User: The FeoA family protein from Eggerthellaceae presents a site where strands and helices bring nonpolar side chains together with polar groups. How does a minibinder cover the greasy parts without leaving the polar ones short of partners?

The target sequence is: MSNAMVMEGVRSQACAGPSCQPMPLTFLKSGDTAQVTRVRGKGEVHHHLENLGFVAGASVSVVSEQAGNFIVAIKGAQVALDRSVASKIIVA

The starting binder is: SNYRFLIVGDKIMKRLREELIRLFKEKFPEAEVVFLIGGHNVIVQDENGEFRAYTPEEFLEILKNL

In silico complex, binder last:
Amino acid sequence: MSNAMVMEGVRSQACAGPSCQPMPLTFLKSGDTAQVTRVRGKGEVHHHLENLGFVAGASVSVVSEQAGNFIVAIKGAQVALDRSVASKIIVA
Amino acid sequence: SNYRFLIVGDKIMKRLREELIRLFKEKFPEAEVVFLIGGHNVIVQDENGEFRAYTPEEFLEILKNL
């Protein structure tokens, strides 16, 4: 108990799983929450995402995933993203 | 059979997107319509909160047969 619980409970419960490593939003499952680290890419989609609140430090939660489309919660609002757009949002 | 949201891809051809929205709002005037950023398809949310995805052509046929 102590080796697994102490070692894992302090670090792994807070840091285990995909939210501790930078990864595309598309790797999250419904119900997961992570923080935005950055948004990849250039152009209007990039700026639109930043205007919606996808900026470093922002909390994002996956509400639902359907056929590669992501319904997420950001800054208290729900936003629908195609998979290719969602993949540009890097989270940890 | 009652819908709360139509989530329509913003990459769907304008004419088809406009027809989908028009028919949807005619059948479900209380429902909201939002765009799917970067999307080519349609997602609907029913009154129970469940989401379903369709191609634009599939959902248009569904709307026409209601």

Expert: All structures and binding effects here are computed predictions, not laboratory measurements. On the binder's second strand, Leu36 rests against target Asn69, Ala80 and Leu81, while Ile37 forms backbone hydrogen bonds with target Ala80 and Asp82. Binder Ile43 and Phe51 add contacts from the third and fourth strands. Each round edits the parent, meaning the best binder so far.

User: What happens with valine in place of Phe35, a second-strand residue that grazes target Ala80?

Expert: Predicted binding is weaker, and the parent stays. No reliable bound arrangement emerges, which the ring's faint contact does not explain.

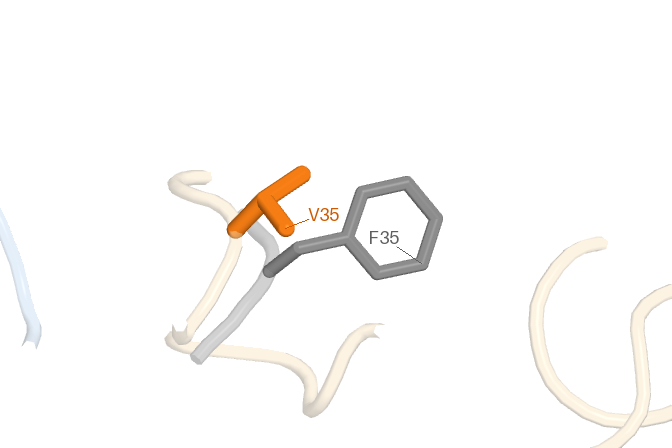
Valine in place of Phe35, with no target residue near enough to draw; close-ups show old side chains gray, new ones orange and target residues blue. Here and below, any dashes link polar atoms that lie close in one sampled model; some don't hold up in repeat predictions, and the text doesn't count them.

User: Suppose valine in place of Phe35 comes with arginine in place of Gly39, a loop residue brushing target Asp82?

Expert: Predicted binding is about unchanged, so neither is kept. The binder shifts: Arg39 forms a salt bridge with target Asp82, and Val35 a backbone hydrogen bond with target Ala80. Binder Phe5, Asp10 and Lys11 reach target Ile71, His48 and Glu44, respectively, but binder Leu36 and Ile37 lose some contacts. Gains and losses may cancel.

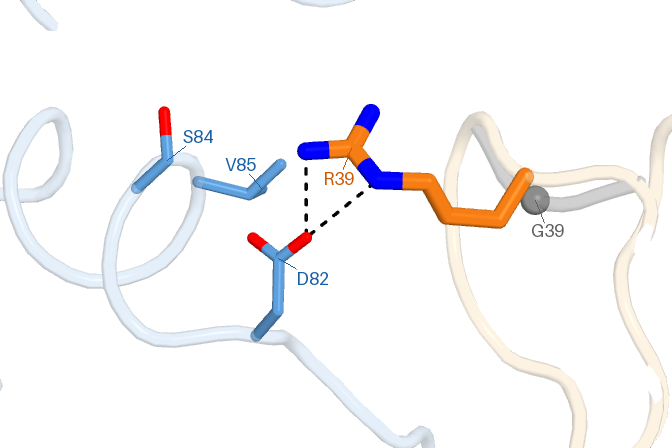
Arginine in place of Gly39 near target Asp82, Ser84 and Val85, with the old binder laid onto the new pose.

User: And leucine in place of Gly39, with tryptophan in place of Phe51, which lies against target Ser64, Gln66 and Ile71?

Expert: The calculation disfavors the pair and cannot place the binder with confidence. Both edits add bulk, so crowding is plausible at either position.

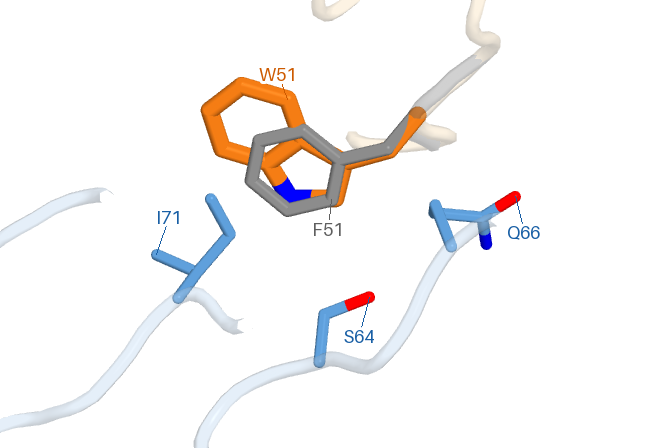
Tryptophan in place of Phe51, overlaid on the parent's pose beside target Ser64, Gln66 and Ile71.

User: Leu36 touches target Asn69, Ala80 and Leu81. What about aspartate in its place?

Expert: Predicted binding is weaker, with no dependable pose. A carboxylate probably pays to shed water against this largely nonpolar patch and gets little in return.

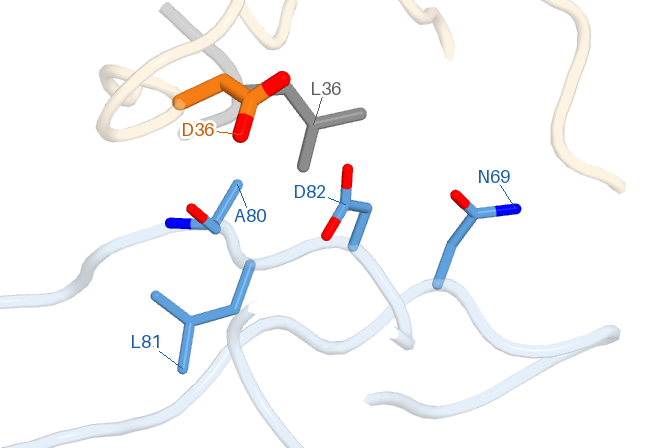
Aspartate in place of Leu36, with target Asn69, Ala80, Leu81 and Asp82.

User: Consider lysine in place of Arg15 in the first helix, plus serine in place of Val34 in the second strand. Neither old residue keeps contact with the target.

Expert: Predicted binding is stronger, and this becomes the parent. Neither new residue holds a target contact, but binder Ile7 now meets target Ala80. An indirect adjustment of the binder's sheet is possible, though neither edit can be credited alone.

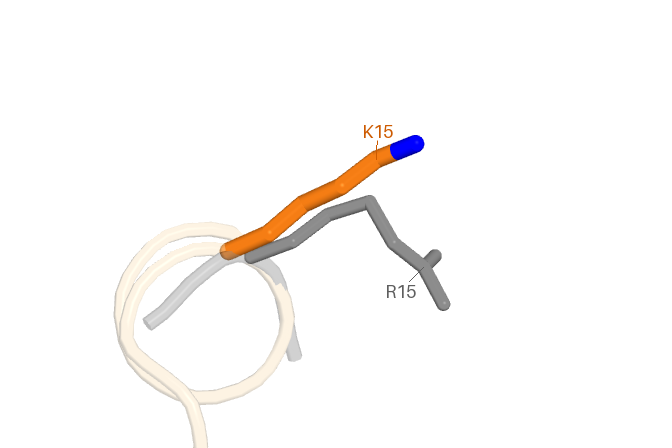
Lysine in place of Arg15, with no target residue within drawing range.

User: How does leucine fare in place of Ile43, which leans on target Asn69?

Expert: The calculation finds little difference, and isoleucine stays. Leucine keeps the same contact, suggesting that either branching pattern fits at this size.

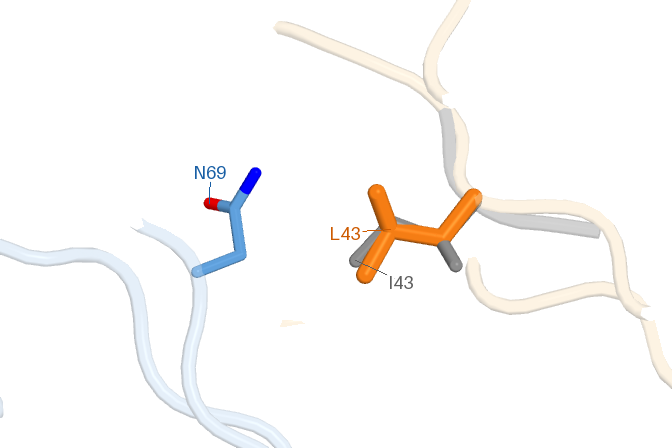
Leucine in place of Ile43, beside target Asn69.

User: And tyrosine in place of Ile43, at that same contact?

Expert: Predicted binding is much weaker, and the binder's placement becomes uncertain. A long, rigid phenol may not fit where the smaller aliphatic side chains do.

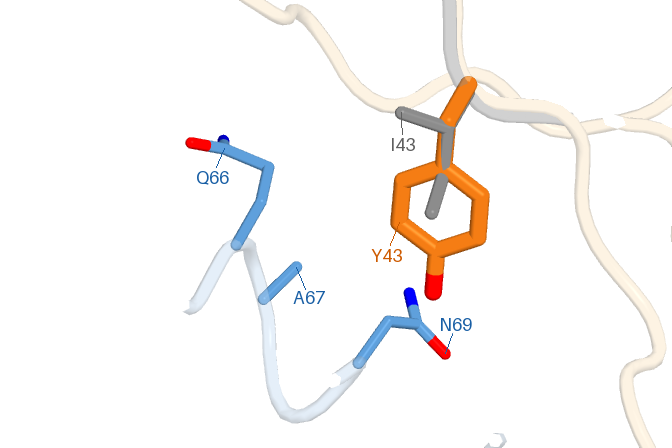
Tyrosine in place of Ile43, overlaid on the parent's pose near target Gln66, Ala67 and Asn69.

User: What does methionine do in place of Leu36, against target Asn69, Ala80 and Leu81?

Expert: It is disfavored by the calculation. Methionine keeps those partners and reaches target Asp82, which also gains a hydrogen bond from the backbone of binder Gly39. The added contacts do not explain the result; perhaps ordering a flexible side chain costs more than they repay.

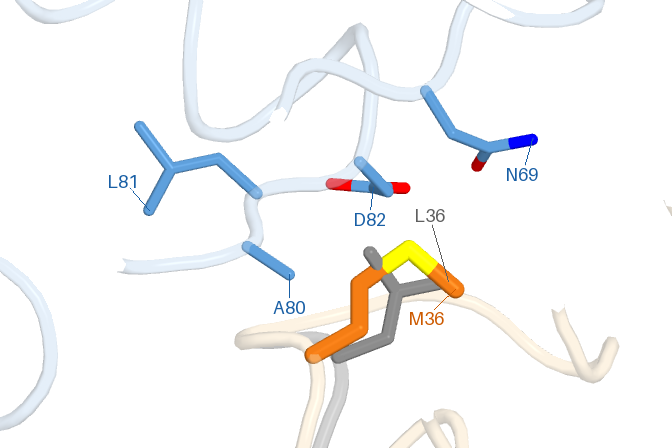
Methionine in place of Leu36, among target Asn69, Ala80, Leu81 and Asp82.

User: And tryptophan in place of Leu36, on the same patch?

Expert: Predicted binding is far weaker, without a trustworthy pose. The indole is probably too large for a space that suits leucine, so hydrophobicity alone seems insufficient.

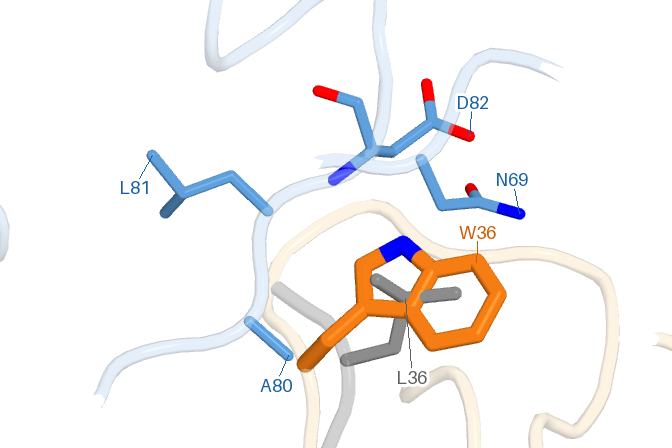
Tryptophan in place of Leu36, overlaid on the parent's pose with target Asn69, Ala80, Leu81 and Asp82.

User: Take arginine in place of Gly39 and tyrosine in place of fourth-strand Arg52. The old residues only skim target Asp82 and Gln66, respectively.

Expert: The calculation strongly disfavors this, yielding no convincing complex. Arg39 is tolerated in its earlier pairing, which casts suspicion on Tyr52, but the backgrounds differ and the tyrosine is not isolated.

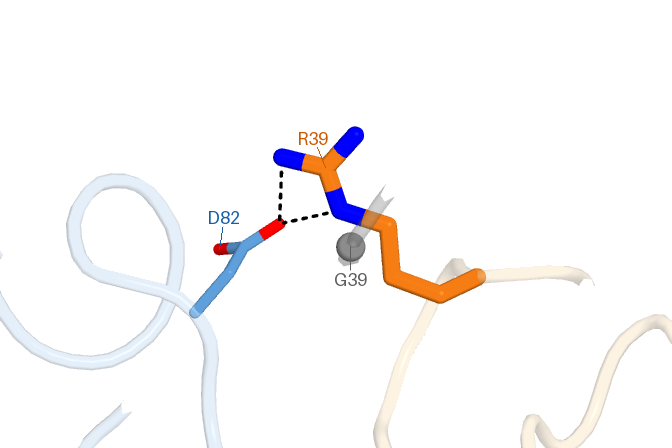
Arginine in place of Gly39, near target Asp82.

User: The side chain of Ile37 nestles against target His48, Leu81 and Val85. What about phenylalanine in its place?

Expert: Predicted binding is weaker. The ring keeps those contacts and adds target Val45 and Leu49, while the backbone hydrogen bonds persist. The contacts alone offer no explanation, though fitting a ring against the target helix may introduce strain.

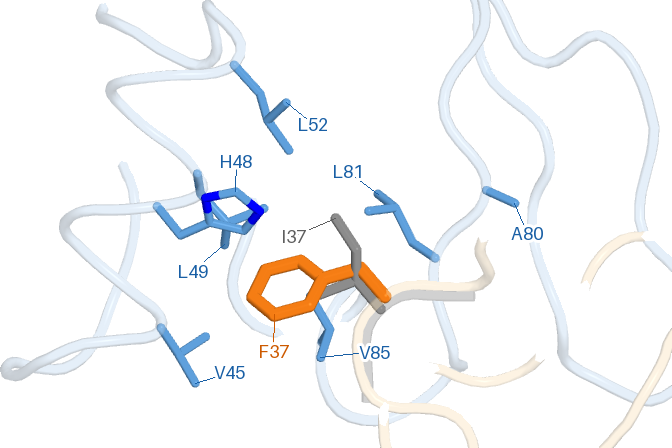
Phenylalanine in place of Ile37, with target Val45, His48, Leu49, Leu52, Ala80, Leu81 and Val85.

User: What about threonine in place of Ile37 at that spot, together with tyrosine in place of Arg52, near target Gln66?

Expert: Predicted binding is much weaker, and no pose is credible. Threonine offers less nonpolar surface and brings a hydroxyl, which could hurt here. However, Tyr52 also appears in the earlier strongly disfavored pair, so either edit may be responsible.

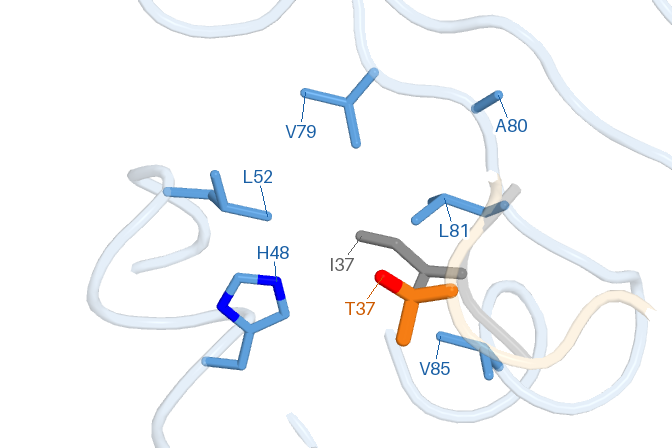
Threonine in place of Ile37, overlaid on the parent's pose near target His48, Leu52, Leu81 and Val85.

User: In this parent, Phe51 covers target Ser64 and Ile71, and Arg52 grazes target Gln66. What follows from threonine in place of Phe51 and phenylalanine in place of Arg52?

Expert: The pair is heavily disfavored by the calculation, leaving the docking unresolved. Neighboring strand residues point in opposite directions, so a ring at 52 probably cannot replace the one lost at 51. Their separate effects remain unknown.

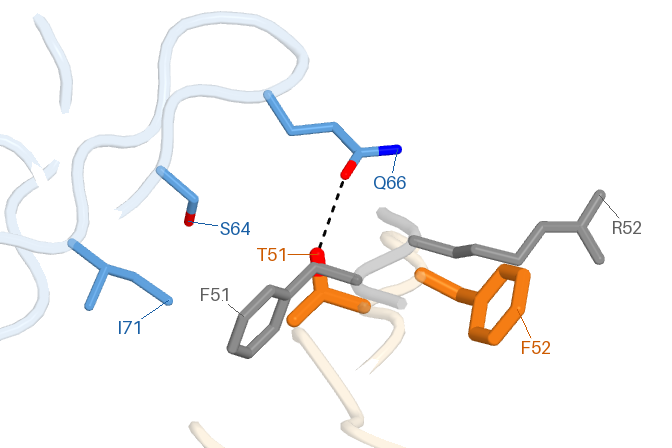
Threonine in place of Phe51 and phenylalanine in place of Arg52, with target Ser64, Gln66 and Ile71.

User: Further along that strand, Ala53 lightly contacts target Gln66 and Ala67. How about aspartate in its place?

Expert: Predicted binding is weaker. Aspartate merely brushes target Asn69, so it may bring charge to the interface's edge without a compensating partner.

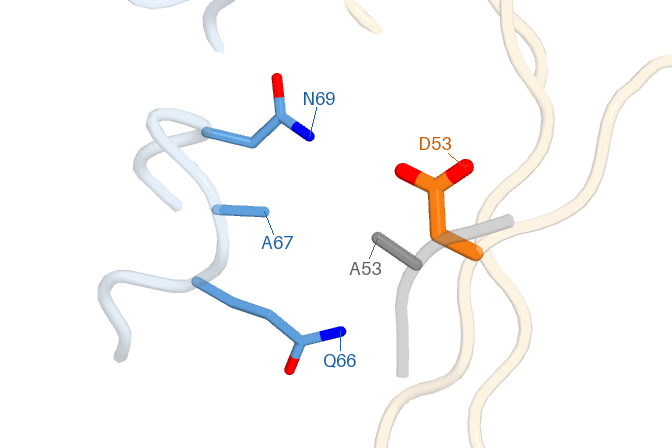
Aspartate in place of Ala53, near target Gln66, Ala67 and Asn69.

User: What about leucine in place of Phe5, a first-strand residue with no lasting target contact?

Expert: Predicted binding is much stronger, making this the parent. Leu5 only grazes target Gln78, too little to explain so large a gain. The smaller side chain may let the binder's sheet settle better against the target.

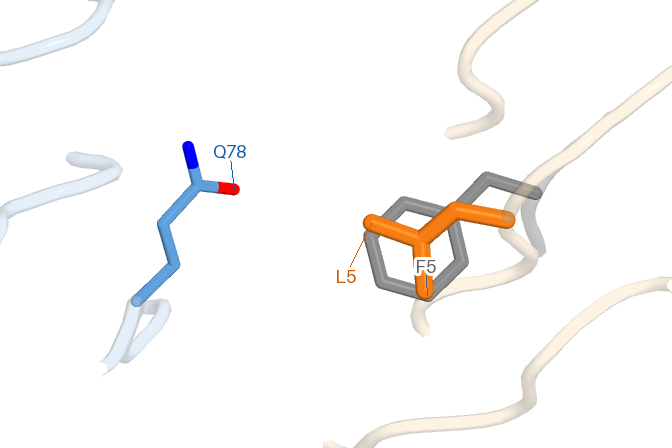
Leucine in place of Phe5, beside target Gln78.

User: Now take valine in place of Phe35, which skims target Ala80, with lysine in place of His40, a loop residue lacking a steady target partner.

Expert: The calculation favors the pair, and both edits enter the parent. Val35 still only skims target Ala80 and Lys40 finds no steady partner, but binder Ile43 gains contact with target Ile71. Since valine alone is disfavored in the starting binder, the gain may depend on Lys40 or on the edits kept in between.

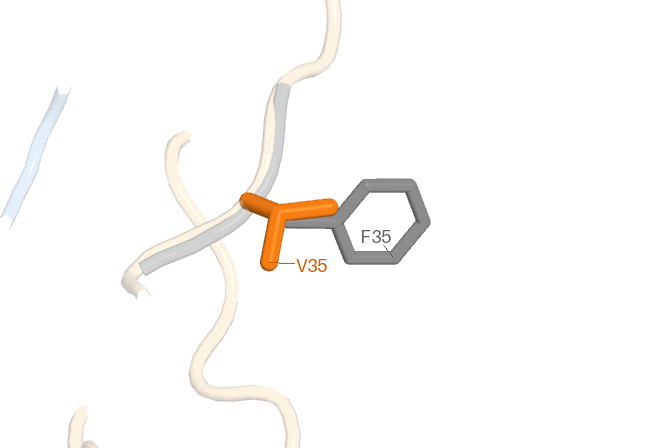
Valine in place of Phe35, with no target residue close enough to show.

User: What about isoleucine in place of Leu36 and glutamate in place of Ile37? Leu36 meets target Asn69, Ala80 and Leu81; Ile37 meets target Leu81 and Val85 and makes its backbone hydrogen bonds.

Expert: Predicted binding is far weaker. Ile36 loses target Asn69, while Glu37 lacks the backbone bonds and only brushes target His48 and Val85. Binder Ile7 also loses the contact it has with target Ile71 in the parent. Charge on a nonpolar patch plausibly disrupts the strand pairing, though altered branching at 36 may contribute.

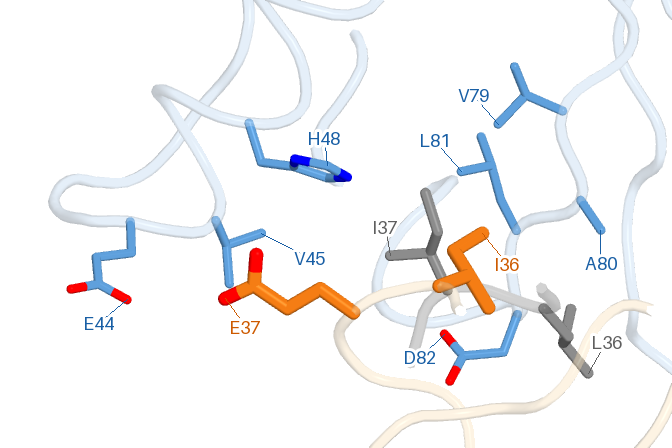
Glutamate in place of Ile37 and isoleucine in place of Leu36, near target His48, Ala80, Leu81 and Asp82.

User: And tyrosine in place of Leu36, with those same neighbors, plus alanine in place of Ile43, which touches target Asn69 and Ile71?

Expert: This is strongly disfavored by the calculation, with no reliable placement. Tyrosine may crowd the site as tryptophan seems to, while alanine removes packing surface; the effects cannot be separated.

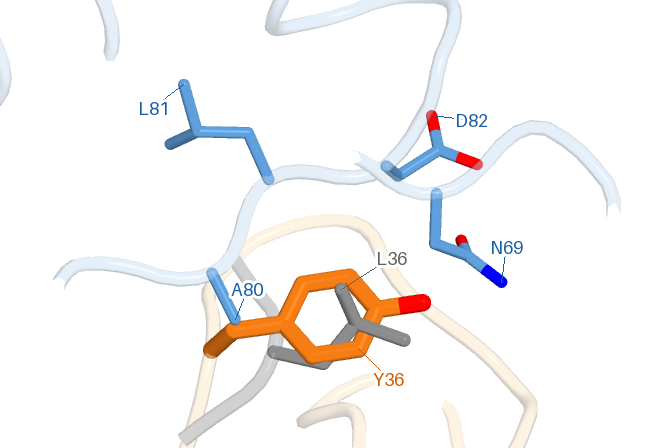
Tyrosine in place of Leu36, overlaid on the parent's pose with target Asn69, Ala80, Leu81 and Asp82.

User: Which design is best overall?

Expert: It carries leucine in place of Phe5, lysine in place of Arg15, serine in place of Val34, valine in place of Phe35 and lysine in place of His40. Its predicted binding is much stronger than the starting binder's, and its interface is modelled with confidence.

Its sequence is: SNYRLLIVGDKIMKKLREELIRLFKEKFPEAEVSVLIGGKNVIVQDENGEFRAYTPEEFLEILKNL

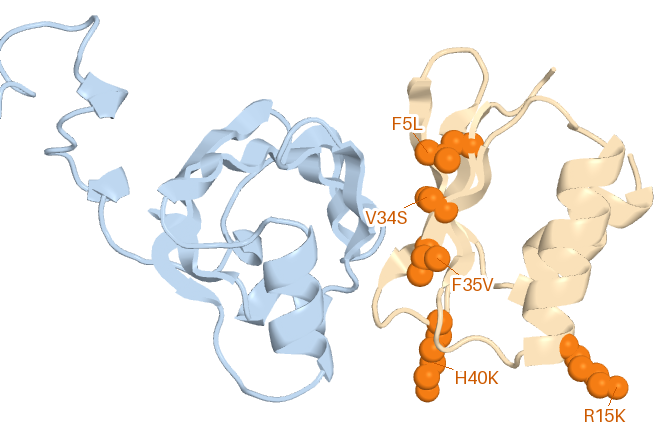
The whole final complex, with the target pale blue, the binder pale orange and side chains that differ from the start as orange spheres.

User: What does this target want from a binder?

Expert: The predictions favor a strand whose backbone pairs with target Ala80 and Asp82 through binder Ile37, surrounded by medium-sized aliphatic side chains. They prefer isoleucine at 37 against target Leu81 and Val85, and leucine at 36 against target Asn69, Ala80 and Leu81. Position 43 accepts isoleucine or leucine beside target Asn69. Binder Ile7 covers target Ile71 and Ala80, and the ring of binder Phe51 covers target Ser64, Gln66 and Ile71, though neither is edited alone.

The calculation disfavors charge or methionine at 36, aromatic rings at 36, 37 or 43, and aspartate at 53. Paired edits also caution against polar residues at 37 and rings at 52. It favors keeping the central contacts intact and adjusting residues with little direct contact, most clearly through leucine at position 5.